Scientist: The target is a bacterial reverse transcriptase-like protein: MTQLLIHTDGASRGNPGQAAYSFLVRKAGSIIKEDAGKLGIMTNNQAEYTALVHALEFALNTHPDADVIIHSDSELMVKQVQGEYKVKSEELKPLCFEARELISKMKGSVRLVHVRREQNKDADQLCNDALDDLR

The starting nanobody, numbered sequentially along its chain, is: QVKLEESGGGLVQAGRSLRLSCAASEHTFNLLYMGWFRQAPGKERESVAVIFNIGDRTSYADSVKGRFTISRDNAKKTLYLQMNSLKPEDTAVYYCAAFDGRSGNGFSWGQGTQVTVSS

Here is the predicted structure of the unmutated complex.
């Protein structure tokens, strides 16, 4: 059974501010995908959700049968997608809906795990690189 | 930047229908979703209906499910909201919105169109 370990990050410089997303995918210890890009002006939470949606789209399109563990340093997003926290922001509701729909289309399991920022440093660096035009 | 222009609002009796249109620019590629939001006087703007680029998935606010239908005509670059069985509580300014999840455009909003539902 294939397993993907994914780290996502969203960042903004200001809230709202110039934003970026990133995700990084490991399979059997090897990085098989790194993605990042600028998003324009948005809140940090919008950027976090956008990163999650892009990572889920990658997983669904390339490894629909994989078991997936997604790591994020956004406790709010992890808890909202899991259904533990209510989504009150009207701009976040569509993103949460899409994330849940993508998860439901995976044939393998999908688990979201909240991690501390120091455990998410590679994805954080990809965001910063995108914001600094180094990618 | 995506440019959005709404039309089709107006005054309508409860129980009747309206169809809103939103003309979108050539830059509708790479949008994560488009949708309709509304804001009644003294209230926060709320999501009404969205349509996602991938798979044409749709999502609706509970208050409008079964009454409102979002659709898109890609050839005309137009987003629609069909509003049936209108109620006074549907009275609001309706905004077309687009969310660009991959390029530097972020959120784009139209100017809004007023819908007033009289009893």
């Amino acid at each position: 059974m294939t397993q993907l370990l994914i780290h996502t990050d969203g960042a903004s410089r200001g809230n709202p501010g110039q934003a970026a997303y990133s995700f990084l995918v490991r399979k059997a210890g090897s990085i098989i995908k790194e993605d990042a890009g600028k998003l324009g002006i948005m809140t940090n939470n919008q950027a976090e959700y956008t990163a999650l949606v892009h990572a889920l789209e990658f997983a669904l399109n390339t490894h629909p049968d994989a078991d997936v563990i997604i790591h994020s340093d956004s406790e709010l997003m992890v808890k909202q997608v899991q259904g533990e926290y209510k989504v009150k922001s009207e701009e976040l509701k569509p993103l949460c809906f899409e994330a849940r729909e993508l998860i439901s289309k995976m044939k393998g399991s999908v688990r979201l795990v909240h991690v501390r920022r120091e455990q998410n440093k590679d994805a954080d660096q990809l965001c910063n690189d995108a914001l600094d035009d180094l990618r | 930047q995506v440019k959005l222009e709404e039309s089709g609002g107006g005054l309508v009796q409860a129980g009747r229908s309206l169809r809103l249109s939103c003309a979108a620019s050539e830059h509708t590629f790479n949008l994560l979703y488009m949708g309709w939001f509304r804001q009644a006087p003294g209230k926060e703007r709320e999501s009404v209906a969205v349509i996602f680029n991938i798979g044409d998935r749709t999502s609706y606010a509970d208050s409008v499910k079964g009454r409102f239908t979002i659709s898109r005509d890609n050839a005309k670059k137009t987003l629609y909201l069909q509003m049936n069985s209108l109620k006074p509580e549907d009275t609001a300014v309706y905004y077309c919105a687009a969310f660009d999840g991959r390029s530097g455009n972020g959120f784009s909003w139209g100017q809004g169109t007023q819908v007033t539902v009289s009893s």

All structures and outcomes here are computed by a predictive model, with nothing measured.

What happens with Phe52→Arg in CDR2 and Arg102→Tyr in CDR3?

Colleague: The mutant ranks far worse, with no reliable pose. Phe52 normally rests on the target's Pro94, Phe97 and Glu98, while Arg102 hydrogen-bonds to its Tyr21 and His54 and forms a salt bridge with Asp35. Either substitution could be responsible, and neither is kept.

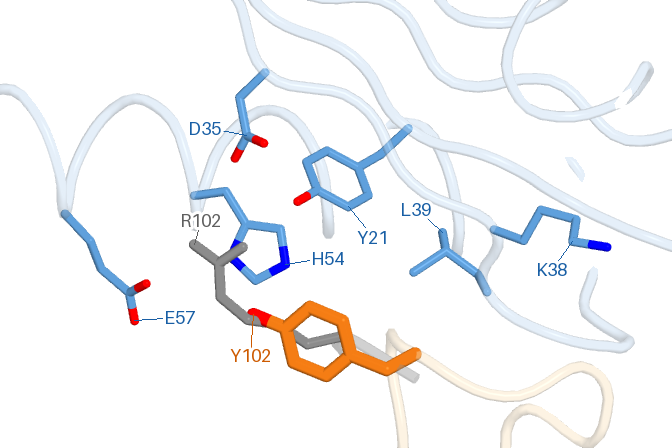
Arg102→Tyr overlaid on the parent's pose near target Tyr21, Asp35 and His54, with the old side chain gray, the new orange and the target blue. These views use one predicted model apiece and draw its polar contacts as dashes; the description keeps to bonds found in a majority of the models.

Scientist: And Phe99→Leu, in CDR3?

Colleague: That ranks far better and becomes the parent. Leucine keeps phenylalanine's contacts with target Met42 and Leu95 and adds Gln46. The binder's Leu32 also reaches target Thr50 and Leu95, and its Tyr33 hydrogen-bonds to the Glu91 backbone, though its Glu46 leaves Glu90. A smaller hydrophobic side chain may let the surfaces settle closer.

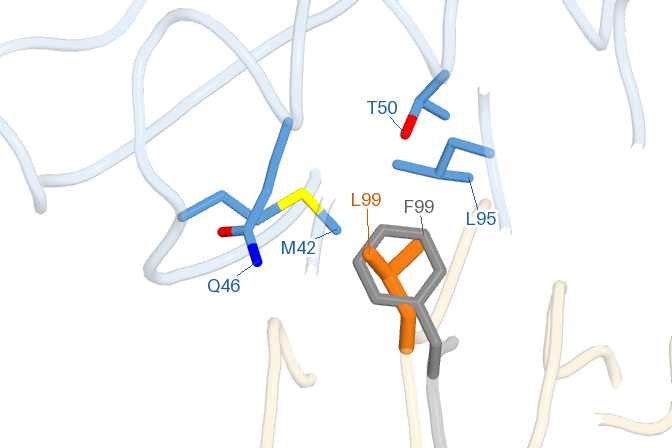
Phe99→Leu among target Met42, Gln46, Thr50 and Leu95.

Scientist: What about Phe52→Arg with Phe107→Met in CDR3?

Colleague: This pair ranks far worse, without a dependable placement, so the parent stays. Both rings contact the target, Phe107 at Gln46 and Glu91. Charged arginine may suit the largely nonpolar Pro94 and Phe97 patch poorly, though it isn't tested alone.

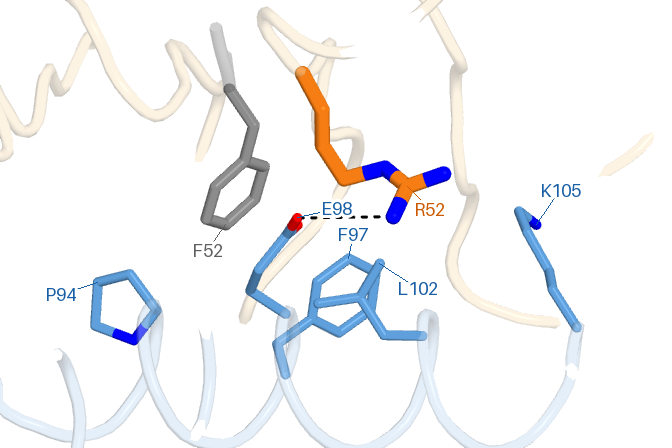
Phe52→Arg beside target Pro94, Phe97 and Glu98.

Scientist: Suppose Arg102→Tyr accompanies Phe107→Met.

Colleague: The ranking is about level, and neither is adopted. Tyr102 gives up target Tyr21 and Asp35, stays against His54 and hydrogen-bonds to Glu57. Met107 keeps the backbone hydrogen bond to target Ile41 but loses Gln46 and Glu91. Since this pair is tolerated, Phe52→Arg is the likely cause of both earlier drops.

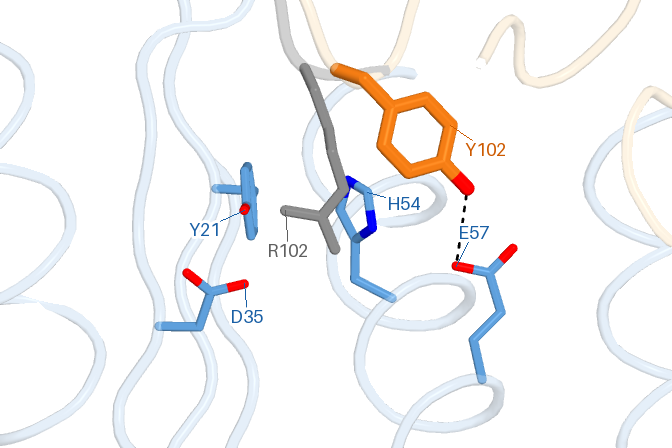
Arg102→Tyr with target Tyr21, Asp35, His54 and Glu57.

Scientist: How does Arg102→Tyr fare with Asn105→Arg, also in CDR3?

Colleague: It ranks better, and both carry forward. Tyr102 trades the Tyr21 and Asp35 contacts for a place against helical target residues His54 and Glu57, hydrogen-bonding to the latter. Binder position 105 only grazes target Leu39, before and after. The credit can't be divided between them.

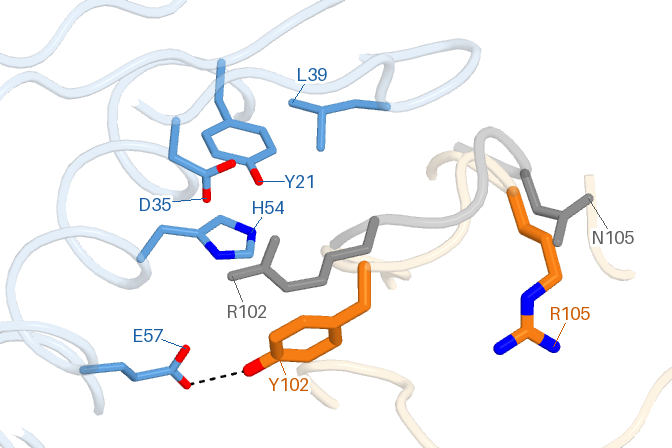
Arg102→Tyr and Asn105→Arg near target Leu39, His54 and Glu57.

Scientist: What does Gly104→Glu do in that loop?

Colleague: It ranks far worse, leaves the pose uncertain and is dropped. Gly104 just brushes the target strand from Lys38 to Gly40. There may be no room for a side chain, or the loop may need glycine's backbone freedom.

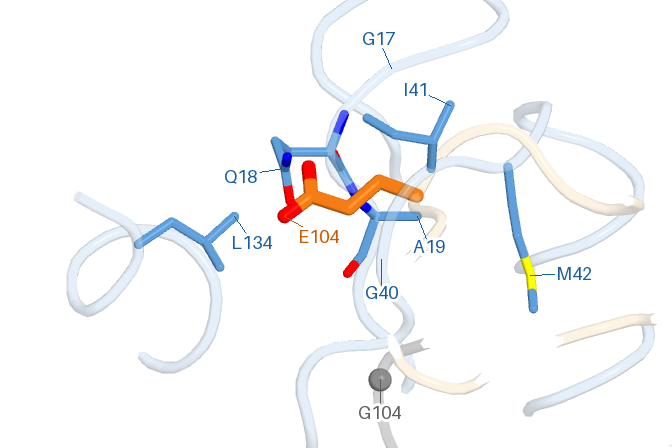
Gly104→Glu on the parent's pose, near target Gly40, Ile41 and Met42.

Scientist: And Asp100→Ser, also in CDR3?

Colleague: Far worse in rank, with no settled pose, so aspartate stays. Its faint contact with target Leu39 and Met42 doesn't explain this. It might help hold the loop's shape.

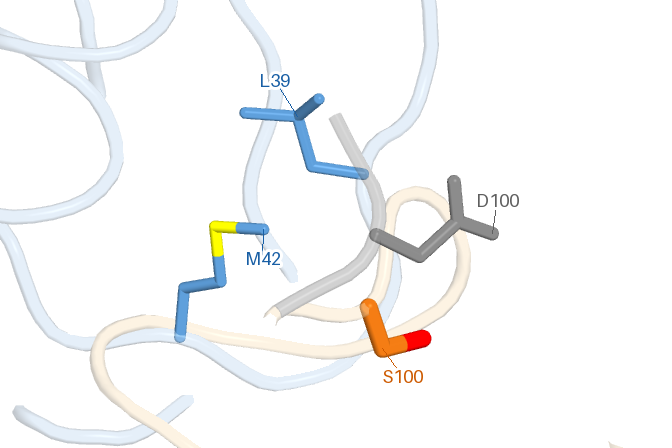
Asp100→Ser on the parent's pose, beside target Leu39 and Met42.

Scientist: Over in CDR2, what about Arg57→Ser?

Colleague: The mutant ranks far below the parent and is discarded. Arginine forms a salt bridge with target Glu98, despite the like charge of Lys105 nearby. Short, neutral serine makes no lasting contact. The pose shifts, and the binder's Leu32 leaves target Val53 and Leu95, suggesting that the bridge anchors the wider interface.

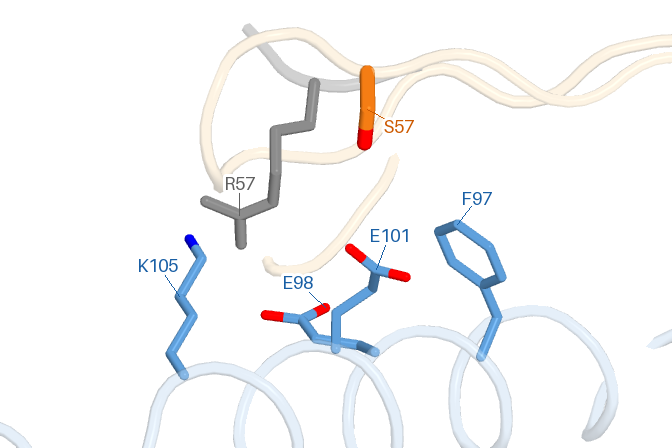
Arg57→Ser facing target Phe97, Glu98, Glu101 and Lys105.

Scientist: How about Leu31→Phe in CDR1?

Colleague: It ranks better and joins the parent. Neither residue touches the target consistently, and the binder's Tyr102 even loses target Glu57, so contacts don't account for the gain. An effect on loop shape is possible.

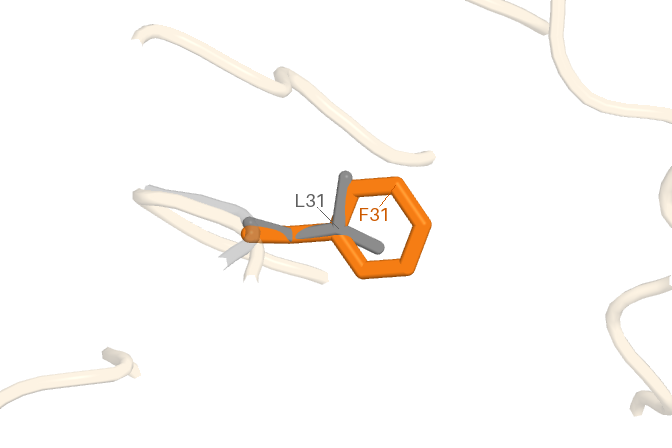
Leu31→Phe, with no target residue close enough to draw.

Scientist: What comes of Ile54→Pro in CDR2 with Gly101→Ala in CDR3?

Colleague: The rank hardly moves, and the parent stands. Proline loses isoleucine's contact with target Glu57, while alanine preserves the backbone hydrogen bond to target His54. The binder's Tyr102 regains its hydrogen bond to Glu57 as other contacts lapse, so gains and losses may cancel.

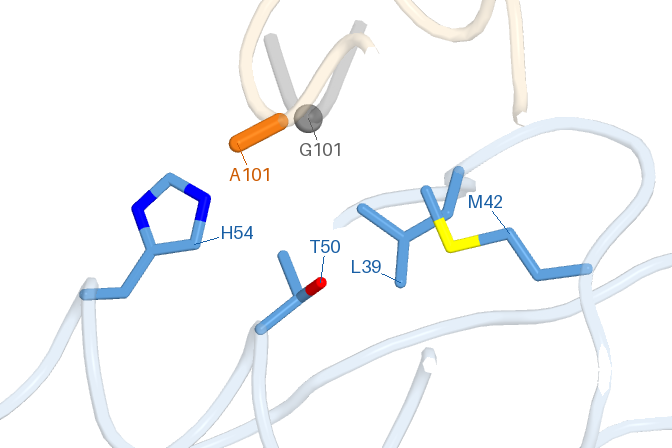
Gly101→Ala near target Leu39, Met42, Thr50 and His54.

Scientist: And Phe52→Trp together with Arg57→Ala?

Colleague: They rank far worse, with no trustworthy pose, and are left behind. Alanine cannot replace arginine's salt bridge to target Glu98 or its contact with Glu101. Given the serine result, that could suffice, so tryptophan's fit against target Pro94 and Phe97 remains unknown.

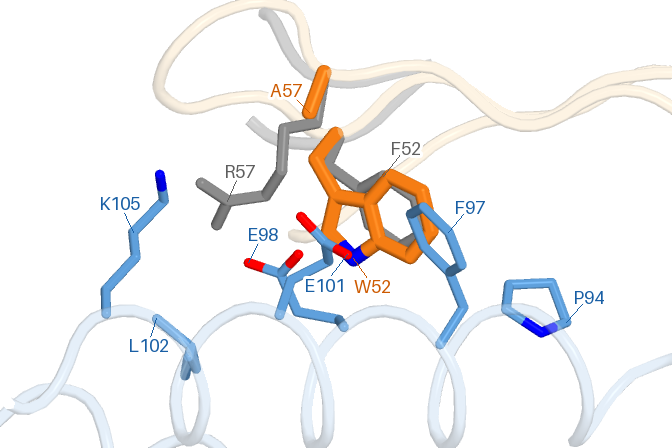
Phe52→Trp and Arg57→Ala on the parent's pose, by target Pro94, Phe97, Glu98 and Glu101.

Scientist: What about Leu99→Tyr with Gly101→Asn?

Colleague: This mutant ranks far worse, lacks a credible pose and isn't kept. Tyrosine puts a ring, now with a polar hydroxyl, where leucine fits among target Met42, Gln46 and Leu95. Asparagine adds bulk where the binder's backbone meets target His54. Crowding at either site is plausible.

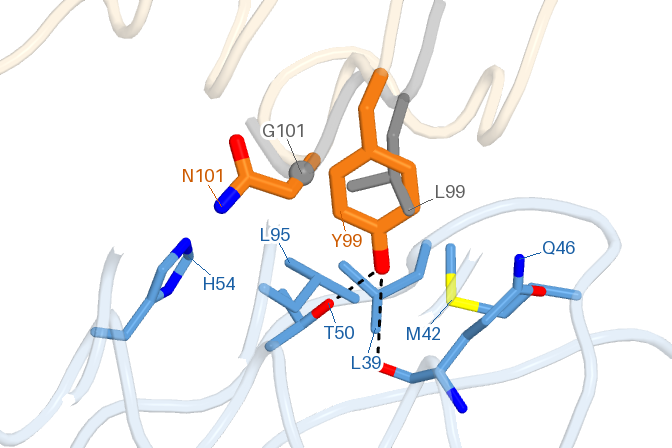
Leu99→Tyr and Gly101→Asn among target Met42, Gln46, His54 and Leu95.

Scientist: How does Tyr102→Val compare?

Colleague: It ranks worse, so tyrosine remains. The ring lies against target His54, which valine scarcely reaches. Arginine also covered that histidine, so reach and contact area seem to matter.

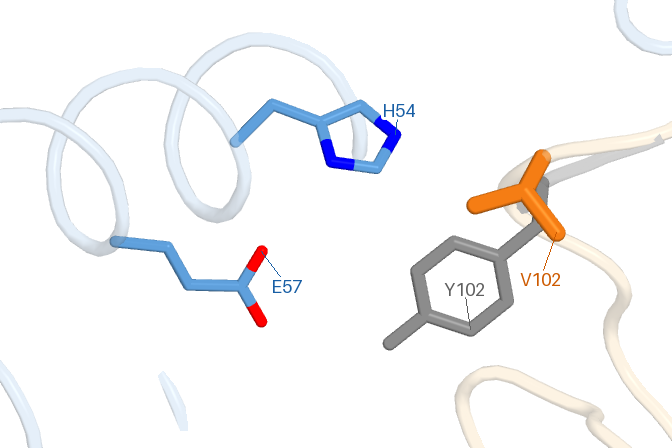
Tyr102→Val beside target His54 and Glu57.

Scientist: And Gly106→Phe with Phe107→Leu in CDR3?

Colleague: The rank falls far, no clear pose emerges, and the parent stays. The backbones of Gly106 and Phe107 hydrogen-bond to target Leu39 and Ile41, along a strand. A bulky ring at 106 could disrupt that pairing, but leucine might also miss phenylalanine's contacts with Gln46 and Glu91.

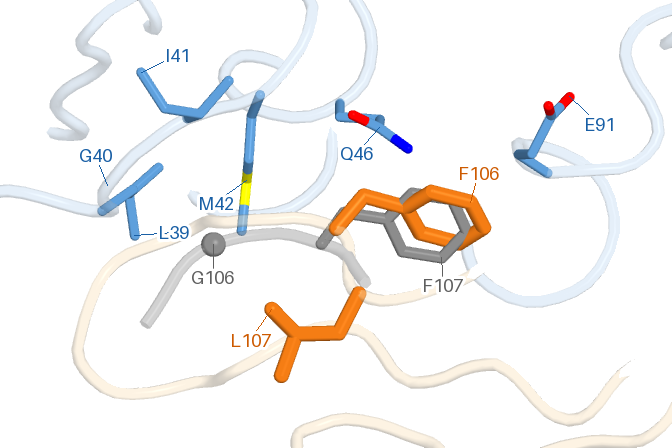
Gly106→Phe and Phe107→Leu on the parent's pose, near target Leu39, Ile41, Gln46 and Glu91.

Scientist: What happens with Arg57→Lys?

Colleague: It ranks worse and isn't adopted. Lysine keeps the salt bridge to target Glu98, adds another to Glu101 and touches Phe97, so the contacts offer no clear reason. Arginine's broad, flat charged group may fit this helix better.

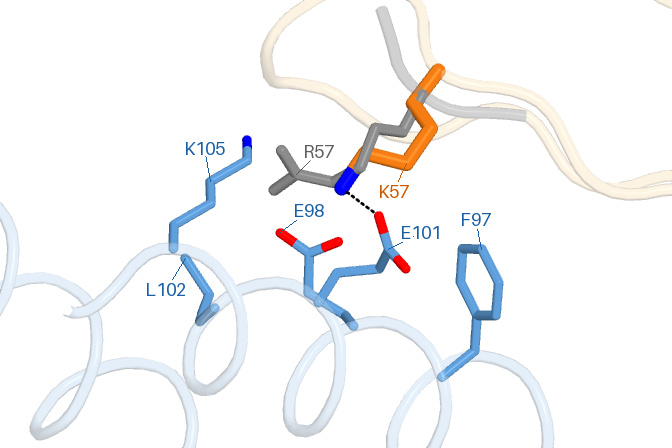
Arg57→Lys near target Phe97, Glu98, Glu101 and Lys105.

Scientist: Which design comes out best overall?

Colleague: The one carrying Leu31→Phe, Phe99→Leu, Arg102→Tyr and Asn105→Arg. It ranks far better than the start, with a confidently predicted interface: QVKLEESGGGLVQAGRSLRLSCAASEHTFNFLYMGWFRQAPGKERESVAVIFNIGDRTSYADSVKGRFTISRDNAKKTLYLQMNSLKPEDTAVYYCAALDGYSGRGFSWGQGTQVTVSS

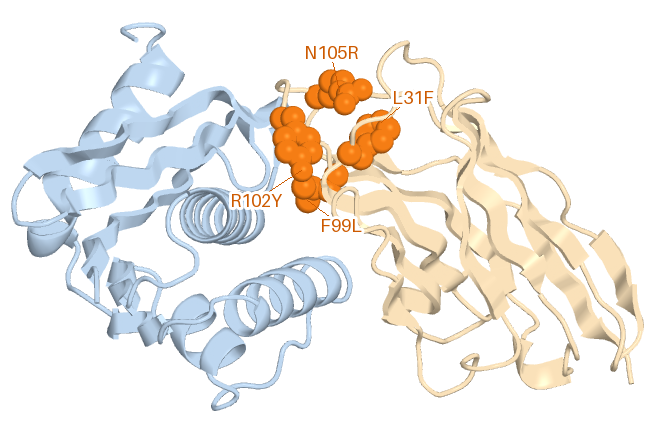
The final complex, with the target pale blue, the binder pale orange and the changed side chains as orange spheres.

Scientist: So what does this target want from a binder?

Colleague: The predictions favor leucine at binder position 99, between target Met42 and Leu95, Phe52 against Pro94 and Phe97, and Arg57 paired with Glu98. They favor a large side chain such as Tyr102 on target His54, with small residues at binder position 101. In CDR3 they also favor keeping Asp100, Gly104, and the Gly106 and Phe107 backbone pairing with the target strand. Phe31 helps without direct contact, while Arg105's own contribution is unresolved.

They disfavor shortening 57 or 102, swapping Arg57 for lysine, and putting serine at 100 or glutamate at 104. Arginine at 52 and added bulk at 99, 101 or 106 also look risky, though that rests largely on paired substitutions.